Interviewer: The starting design is a 76-residue minibinder against a bacterial IS200/IS605 family transposase.

The target sequence is: MAQDYRHSNTSVSLLNYHFVWIVRRRRKLLEGTVDDRLKALIYQAVKEIDCEVIALETHYDHVHLFVNTHPRLAPYQVMHKVKGFTAHALRAEYPWLKTKLPSLWTRSYFVSTAGNVSGDTIKRYVEEQKSR

The binder starts as: QKPFAQARPAVSFLTLAEARQQLSGAQKGVAKAQREGPEEGDSDEEDDAYLREVFIRILRAHMPILEKRIAALEAQ

Computed backbone of the complex, before any changes:
């Protein structure tokens, strides 16, 4: 009955994801002050889950987010936080969004691994994961 | 306004192995997106189709940048 020796704090922020998602019904709403606020809110949401924005670009009806994530976070967790936080805040600050669309974002998104973790970083991660 | 691919300055710092792996990942991403829908799927087929088109377009725009980086590194 050894206690689960997975007390490890060997998390390494080595996973880079590229997320792409769109405004529902392809409405071109990401412009002007809405776009400025959206970007600020994305940075805030990403920071709240201890991740880091690598690059962020919006283009009227879609968003590209490159983010360095904690290995314990699955892509859907990042997307749910970012989409939920931003939709809630934007709809509160711009109430006309509530009457224009039933929801700001589609549920769907694409994700890919945007970059490699270097061999050195992988090695450290493996060494930190050495288990009992 | 510059394309998003140009906001990724790390390409100039990639090693040959890293650039090759990123190119392979982009190629696989395009192939997968052509065969499969997005994560979590949406109720609107037009939204999912557009999202697929946007995703593939971005990956394809990035491939020649990586190919050029690889060619430069192979010439060293």
């Amino acid at each position: 009955m050894a206690q689960d020796y997975r007390h490890s704090n060997t998390s390494v922020s080595l996973l880079n994801y590229h997320f792409v998602w769109i405004v529902r019904r392809r409405r071109k709403l990401l412009e002007g002050t809405v776009d400025d606020r959206l970007k600020a809110l994305i940075y805030q949401a990403v920071k709240e889950i201890d991740c880091e924005v690598i690059a962020l670009e919006t283009h009227y009806d879609h968003v590209h987010l490159f983010v360095n994530t904690h290995p314990r976070l699955a892509p859907y967790q990042v997307m749910h936080k970012v989409k939920g936080f931003t939709a809630h805040a934007l709809r509160a600050e711009y109430p006309w969004l509530k009457t224009k669309l039933p929801s700001l974002w589609t549920r769907s998104y694409f994700v890919s691994t945007a970059g490699n973790v270097s061999g050195d970083t992988i090695k450290r991660y493996v060494e930190e994961q050495k288990s009992r | 306004q510059k394309p998003f691919a140009q906001a990724r300055p790390a390409v100039s710092f990639l090693t040959l192995a890293e650039a090759r792996q990123q190119l392979s990942g982009a190629q696989k991403g395009v192939a997968k997106a052509q065969r499969e829908g997005p994560e979590e799927g949406d109720s609107d087929e037009e939204d999912d189709a557009y999202l697929r088109e946007v995703f593939i377009r971005i990956l394809r725009a990035h491939m020649p940048i990586l190919e050029k980086r690889i060619a430069a590194l192979e010439a060293q």

How does it sit?

Designer: Every structure here is predicted, and every verdict on binding is computed from those modelled interfaces, not measured. The binder's third helix lies across the target's strands, with L51 and F55 against target V20 and F110, and V54 and I58 against target H62 and H64, respectively. Binder E46 and D47 form salt bridges with target R26. The preceding loop runs along target R107 to F110, the second helix touches target F110 and G115, and binder F4 rests on target A55 and E57.

Interviewer: What does A7F do? That alanine, in the first helix, has no steady contact with the target.

Designer: Predicted affinity rises sharply. F7 lies against target H18, A55, H64 and F66, and the pose shifts: binder F13 meets target T121, R124 and Y125, while binder Q22 leaves target G115 and binder F55 leaves target S112. The ring probably anchors the helix on an aromatic patch that alanine cannot reach. This candidate becomes the parent, the design that further substitutions build on and are compared with.

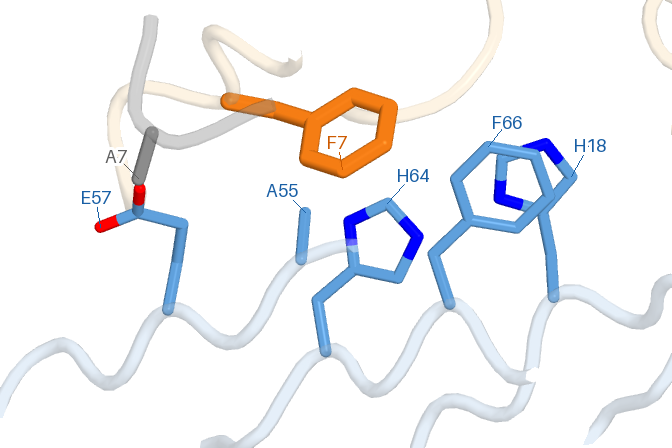
A7F near target H18, A55, H64 and F66, with the old binder laid onto the new pose, the old side chain gray, the new one orange and target residues blue. Here and below, any dashes link polar atoms that lie close in one sampled model; the discussion ignores those that don't recur across predictions.

Interviewer: In the binder's loop, E40 hydrogen-bonds to target H80 and touches R107 and Y109. What about E40D?

Designer: Predicted affinity is about the same, so the parent stays. The shorter aspartate gives up target H80 and Y109, keeps R107 and forms a backbone hydrogen bond with S108. Reaching H80 appears dispensable.

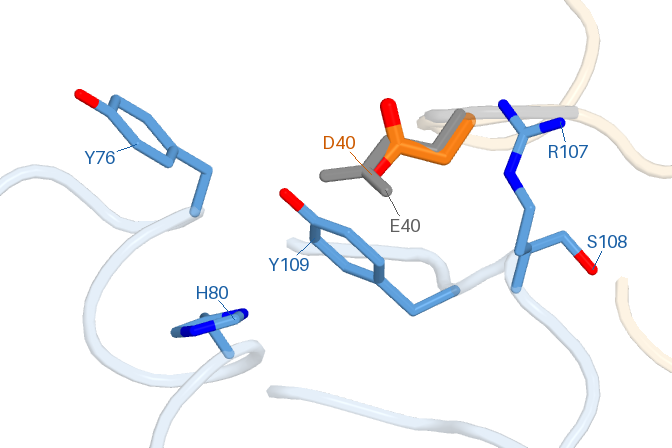
E40D beside target H80, R107, S108 and Y109.

Interviewer: Its neighbor E39 pairs backbones with target Y109 and leans on Y109 and V111. How does E39F fare?

Designer: It is computed to be neutral and is not kept. Phenylalanine makes the same contacts despite its very different chemistry, which suggests that the backbone does the work.

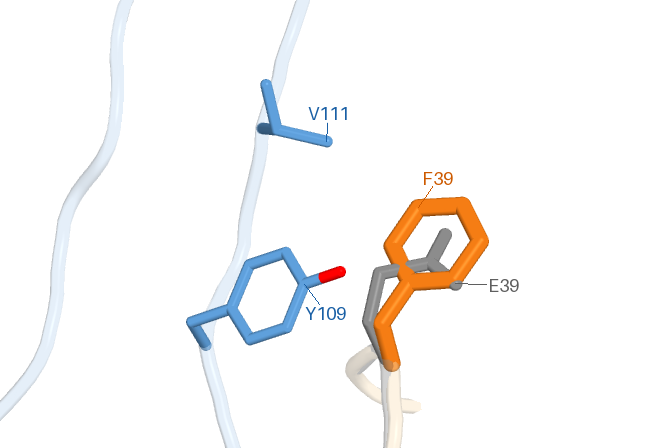
E39F with target Y109 and V111.

Interviewer: And E39T, replacing that same glutamate?

Designer: Predicted affinity holds level, and E39 stays. Threonine retains the backbone bond and packing with target Y109. It loses target V111, and binder E40 no longer rests on target H80, at no evident cost.

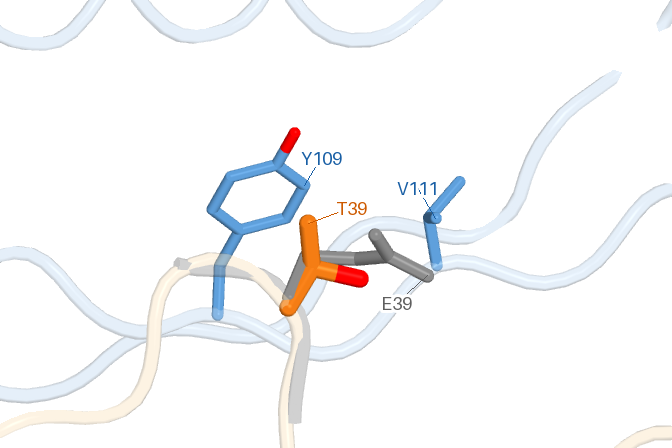
E39T next to target Y109 and V111.

Interviewer: In this parent, binder F4 touches target H62. What happens with F4Y?

Designer: Affinity is expected to remain similar, so F4 is retained. Tyrosine touches target H59 instead, and the backbones of binder Y4, A5 and Q6 bond to target E57. Q6 also bonds to the backbone of target L56, while binder F13 loses target T121. Extra hydrogen bonds need not help, perhaps because they replace bonds to water.

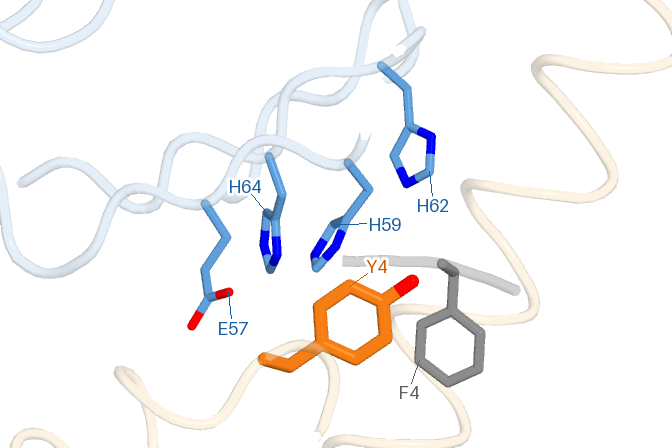
F4Y among target E57, H59, H62 and H64, with the old binder overlaid on the new pose.

Interviewer: Q22E+A33V changes the second helix. Q22 touches target F66 and A114 and hydrogen-bonds to Y125, while A33 sits on target F110. What follows?

Designer: Predicted affinity falls steeply, and the pair is dropped. E22 lies against target N116, and V33 still touches F110. The pose shifts, taking binder F13 off target T121, R124 and Y125, although binder F55 gains target S112 and binder I58 gains target H18. Losing hold of the target helix around Y125 is a plausible cause, but I cannot separate the new charge from the added bulk.

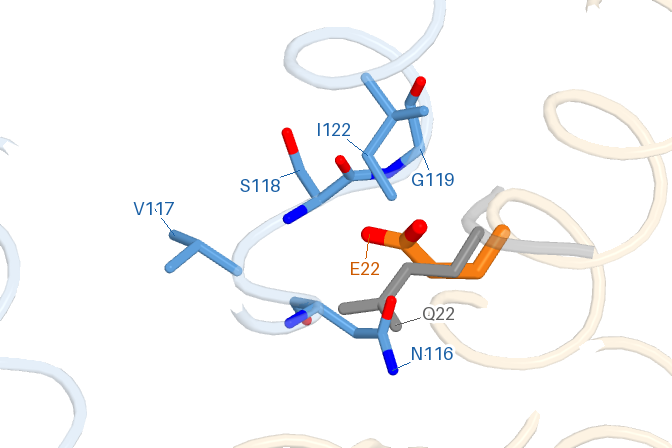
Q22E near target N116, V117, S118 and I122, with the old binder overlaid on the new pose.

Interviewer: Binder D42, in the loop, hydrogen-bonds to the backbone of target R107. What does D42N change?

Designer: Very little in predicted affinity, so the parent stands. Asparagine preserves that bond and adds one to target S108. The negative charge seems unnecessary here.

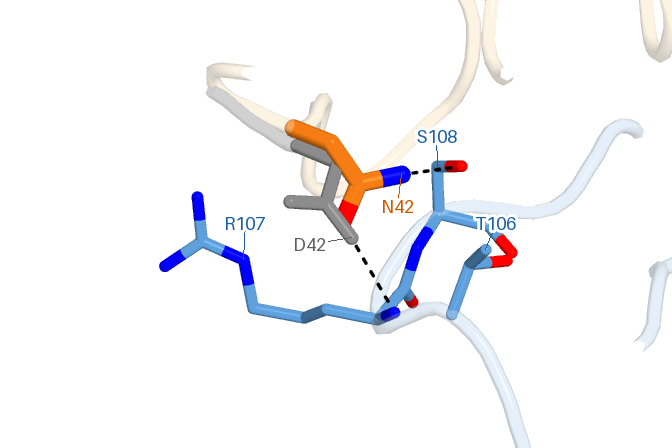
D42N alongside target T106, R107 and S108.

Interviewer: Back at the glutamate touching target Y109 and V111, how does E39D compare?

Designer: It is computed to be neutral and is set aside. Aspartate loses V111 but keeps the packing and backbone bond with Y109. Aromatic, small polar and acidic residues all serve here, as a backbone interaction would allow.

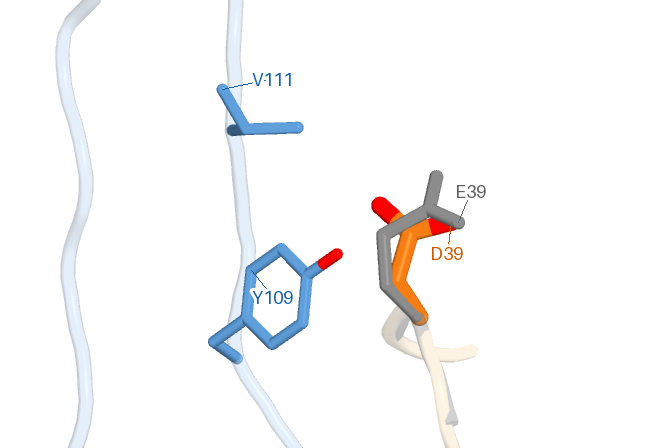
E39D beside target Y109 and V111.

Interviewer: R52, on the binder's third helix, lies against target F110. What about R52Q?

Designer: That is expected to reduce affinity, so arginine stays. Glutamine still touches F110, but cannot offer a positive charge to the aromatic ring, which may be what matters. Binder E40 also stops resting on target H80, though earlier candidates tolerate that loss.

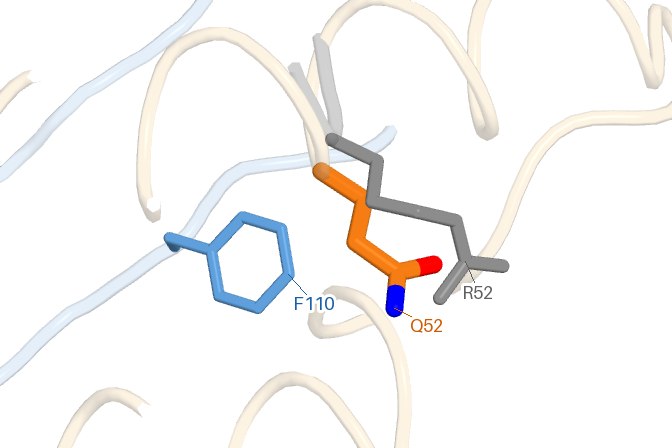
R52Q with target F110.

Interviewer: P9, in the binder's first helix, touches target F66. How does P9E turn out?

Designer: It is expected to enhance affinity, and it joins A7F in the parent. E9 lies against target Y125 and forms a salt bridge with R132. Binder F4 gains a backbone bond to target E57, and binder Q6 engages target A55 and L56, while binder F7 loses target A55 and binder F13 loses target T121. The charge pair is a likely contributor, and removing proline may also relax the helix.

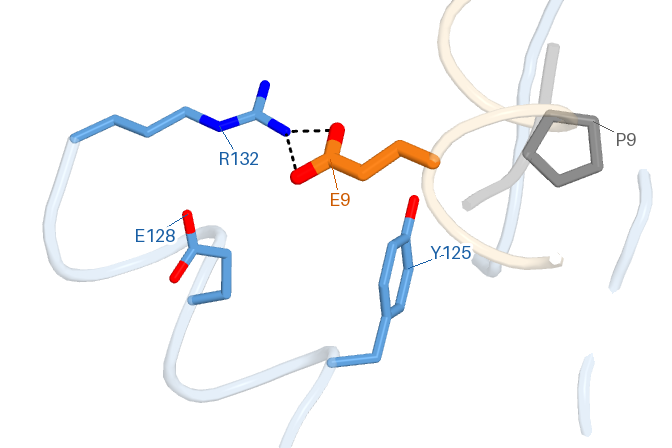
P9E near target Y125, E128 and R132, with the old binder overlaid on the new pose.

Interviewer: Consider R35K+H62V. Binder R35, in the second helix, has no steady target contact, and binder H62, in the third, only grazes target H18 and H64. What is the result?

Designer: The pair is computed to be favorable, and both enter the parent. K35 still has no steady partner, whereas V62 settles against target H18. Binder F4 gains target H64, binder Q6 bonds to target Y43, and the backbone of binder G25 bonds to target S112, while binder E18 loses its bond to target S118. Compact, nonpolar valine may fit the strand surface better, but neither substitution appears alone, so the credit stays with the pair.

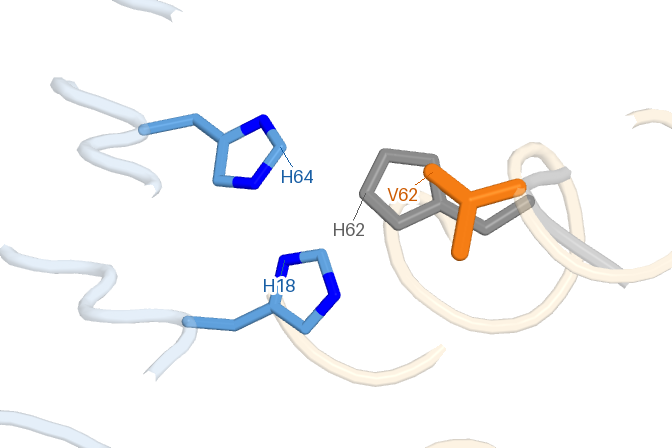
Binder H62V beside target H18 and H64.

Interviewer: What does R52N do, replacing the arginine on target F110?

Designer: Predicted affinity falls, and the parent keeps R52. Asparagine still contacts F110; binder E18 regains target S118, and binder Q6 loses target Y43. Both neutral amides touch the ring yet fare worse, suggesting that arginine's charge or length is useful.

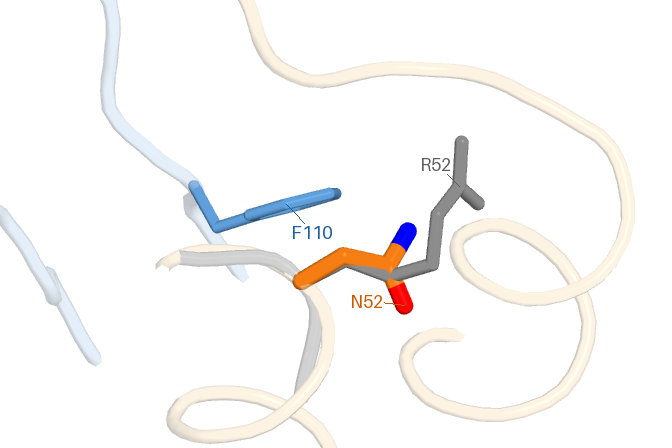
R52N next to target F110.

Interviewer: Binder F4 now touches target H64 and bonds through its backbone to E57. How does F4Y behave in this setting?

Designer: Predicted affinity barely moves, and the parent is unchanged. The backbone bond survives, but the H64 contact goes, as does binder V62's contact with target H18. Binder E18 recovers its bond to target S118. The added hydroxyl seems to offer no net benefit.

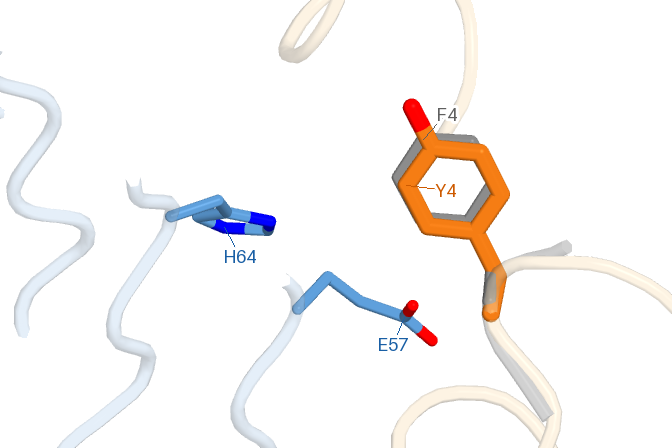
F4Y with target E57 and H64.

Interviewer: Y50, on the binder's third helix, touches target I22, R26 and D61, and hydrogen-bonds to D61. What about Y50R?

Designer: It is computed to be neutral, so tyrosine stays. Arginine still lies along I22 and R26 and makes a salt bridge with D61. Binder D44 and D47 gain polar contacts with target R26, and binder E18 bonds to target S118. Either side chain can apparently supply a packing surface with a polar tip.

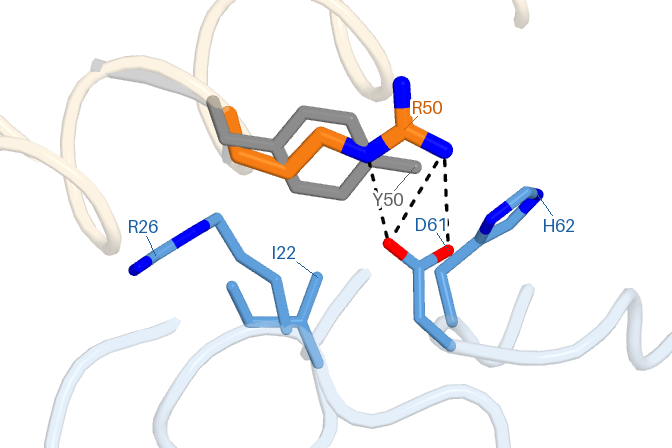
Y50R among target I22, R26, D61 and H62.

Interviewer: Q6, in the binder's first helix, touches target A55 and bonds to Y43 and the backbone of L56. What comes of Q6E?

Designer: Affinity is expected to be much the same, and Q6 remains. Glutamate keeps target A55 and L56, loses Y43 and bonds through its backbone to Y125. Those changes may offset each other.

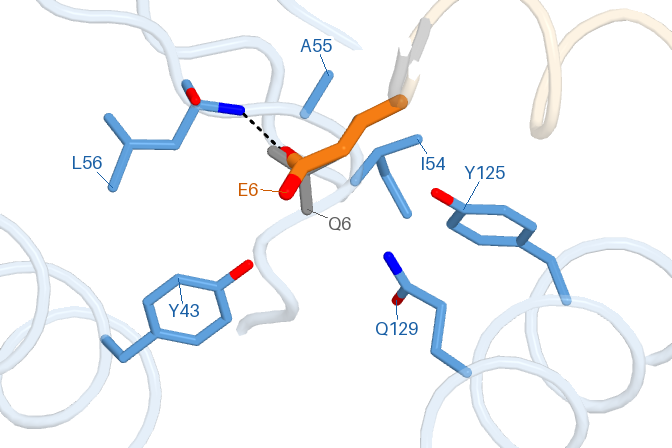
Q6E near target Y43, A55, L56 and Y125.

Interviewer: How about K2D+L51I? Binder K2, near the chain's start, only brushes target E57, while binder L51 nestles among target V20, W21, I22, S108, Y109 and F110.

Designer: Predicted affinity is essentially unchanged, and neither is carried forward. D2 has no steady contact, and I51 keeps leucine's partners except W21. Target V20 gains binder V54 and loses binder I58, and binder F4 lets go of target E57 and H64. The hydrophobic patch seems to accept either isomer, at least in this pairing.

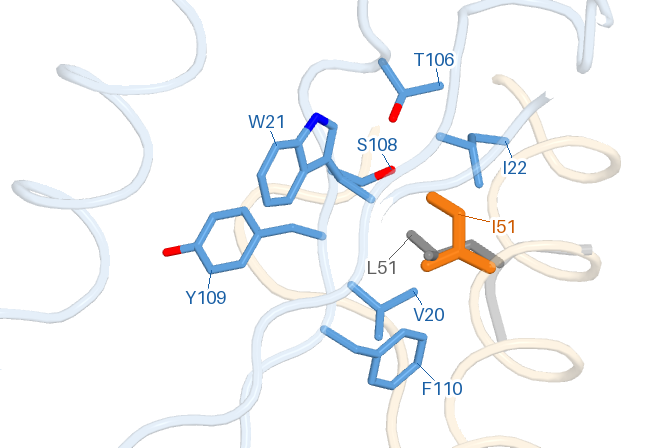
L51I amid target V20, W21, I22, S108, Y109 and F110.

Interviewer: And F4Y+F13Q? F4 contacts target E57 and H64. F13, in the first helix, lies against target R124, Y125 and E128, with a backbone bond to R124.

Designer: Together they are computed to be neutral, leaving the parent in place. Both backbone bonds persist and Q13 still touches target Y125, but packing against target H64, R124 and E128 disappears, along with a bond from binder E9 to target Q129. The contacts do not explain why those losses cost so little.

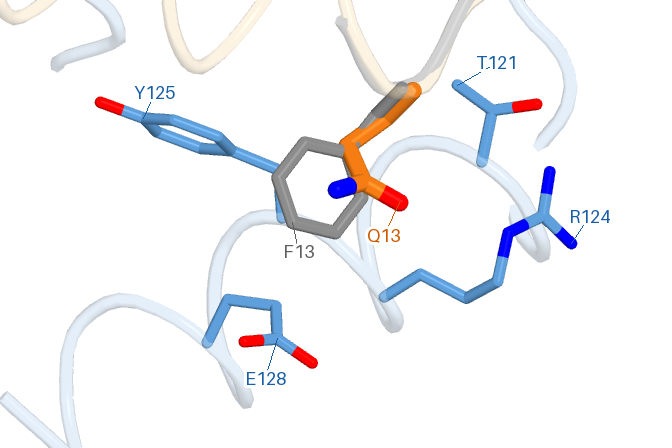
F13Q beside target T121, R124, Y125 and E128.

Interviewer: Which design comes out best overall?

Designer: The one carrying A7F+P9E+R35K+H62V, whose predicted affinity is far above that of the start and whose interface is modelled with confidence.

Its sequence is: QKPFAQFREAVSFLTLAEARQQLSGAQKGVAKAQKEGPEEGDSDEEDDAYLREVFIRILRAVMPILEKRIAALEAQ

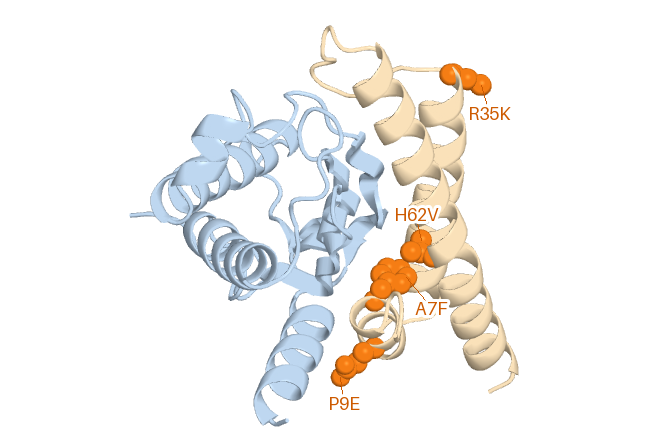
The whole final complex, with the target pale blue, the binder pale orange and side chains that differ from the start as orange spheres.

Interviewer: What does this target want from a binder?

Designer: The predictions favor hydrophobic coverage of its strands. The clearest case is phenylalanine at binder position 7, against target H18 and F66. The third helix supplies an aliphatic residue at 51 and F55 over target V20 and F110, and V62, favorable together with K35, extends that surface to target H18.

Around this core, they favor glutamate at binder position 9 near target R132, and arginine at 52 against target F110. Binder E46 and D47 pair with target R26, although no substitution tests them. Position 50 accepts tyrosine or arginine reaching target D61. The binder's loop is more forgiving: position 39 takes varied side chains while its backbone pairs with target Y109, and 40 and 42 tolerate conservative substitutions.

The predictions argue against neutral amides at binder position 52, and against Q22E+A33V, which draws binder F13 away from the target helix around Y125. They also give little reason to chase extra peripheral hydrogen bonds, which often appear without any rise in predicted affinity.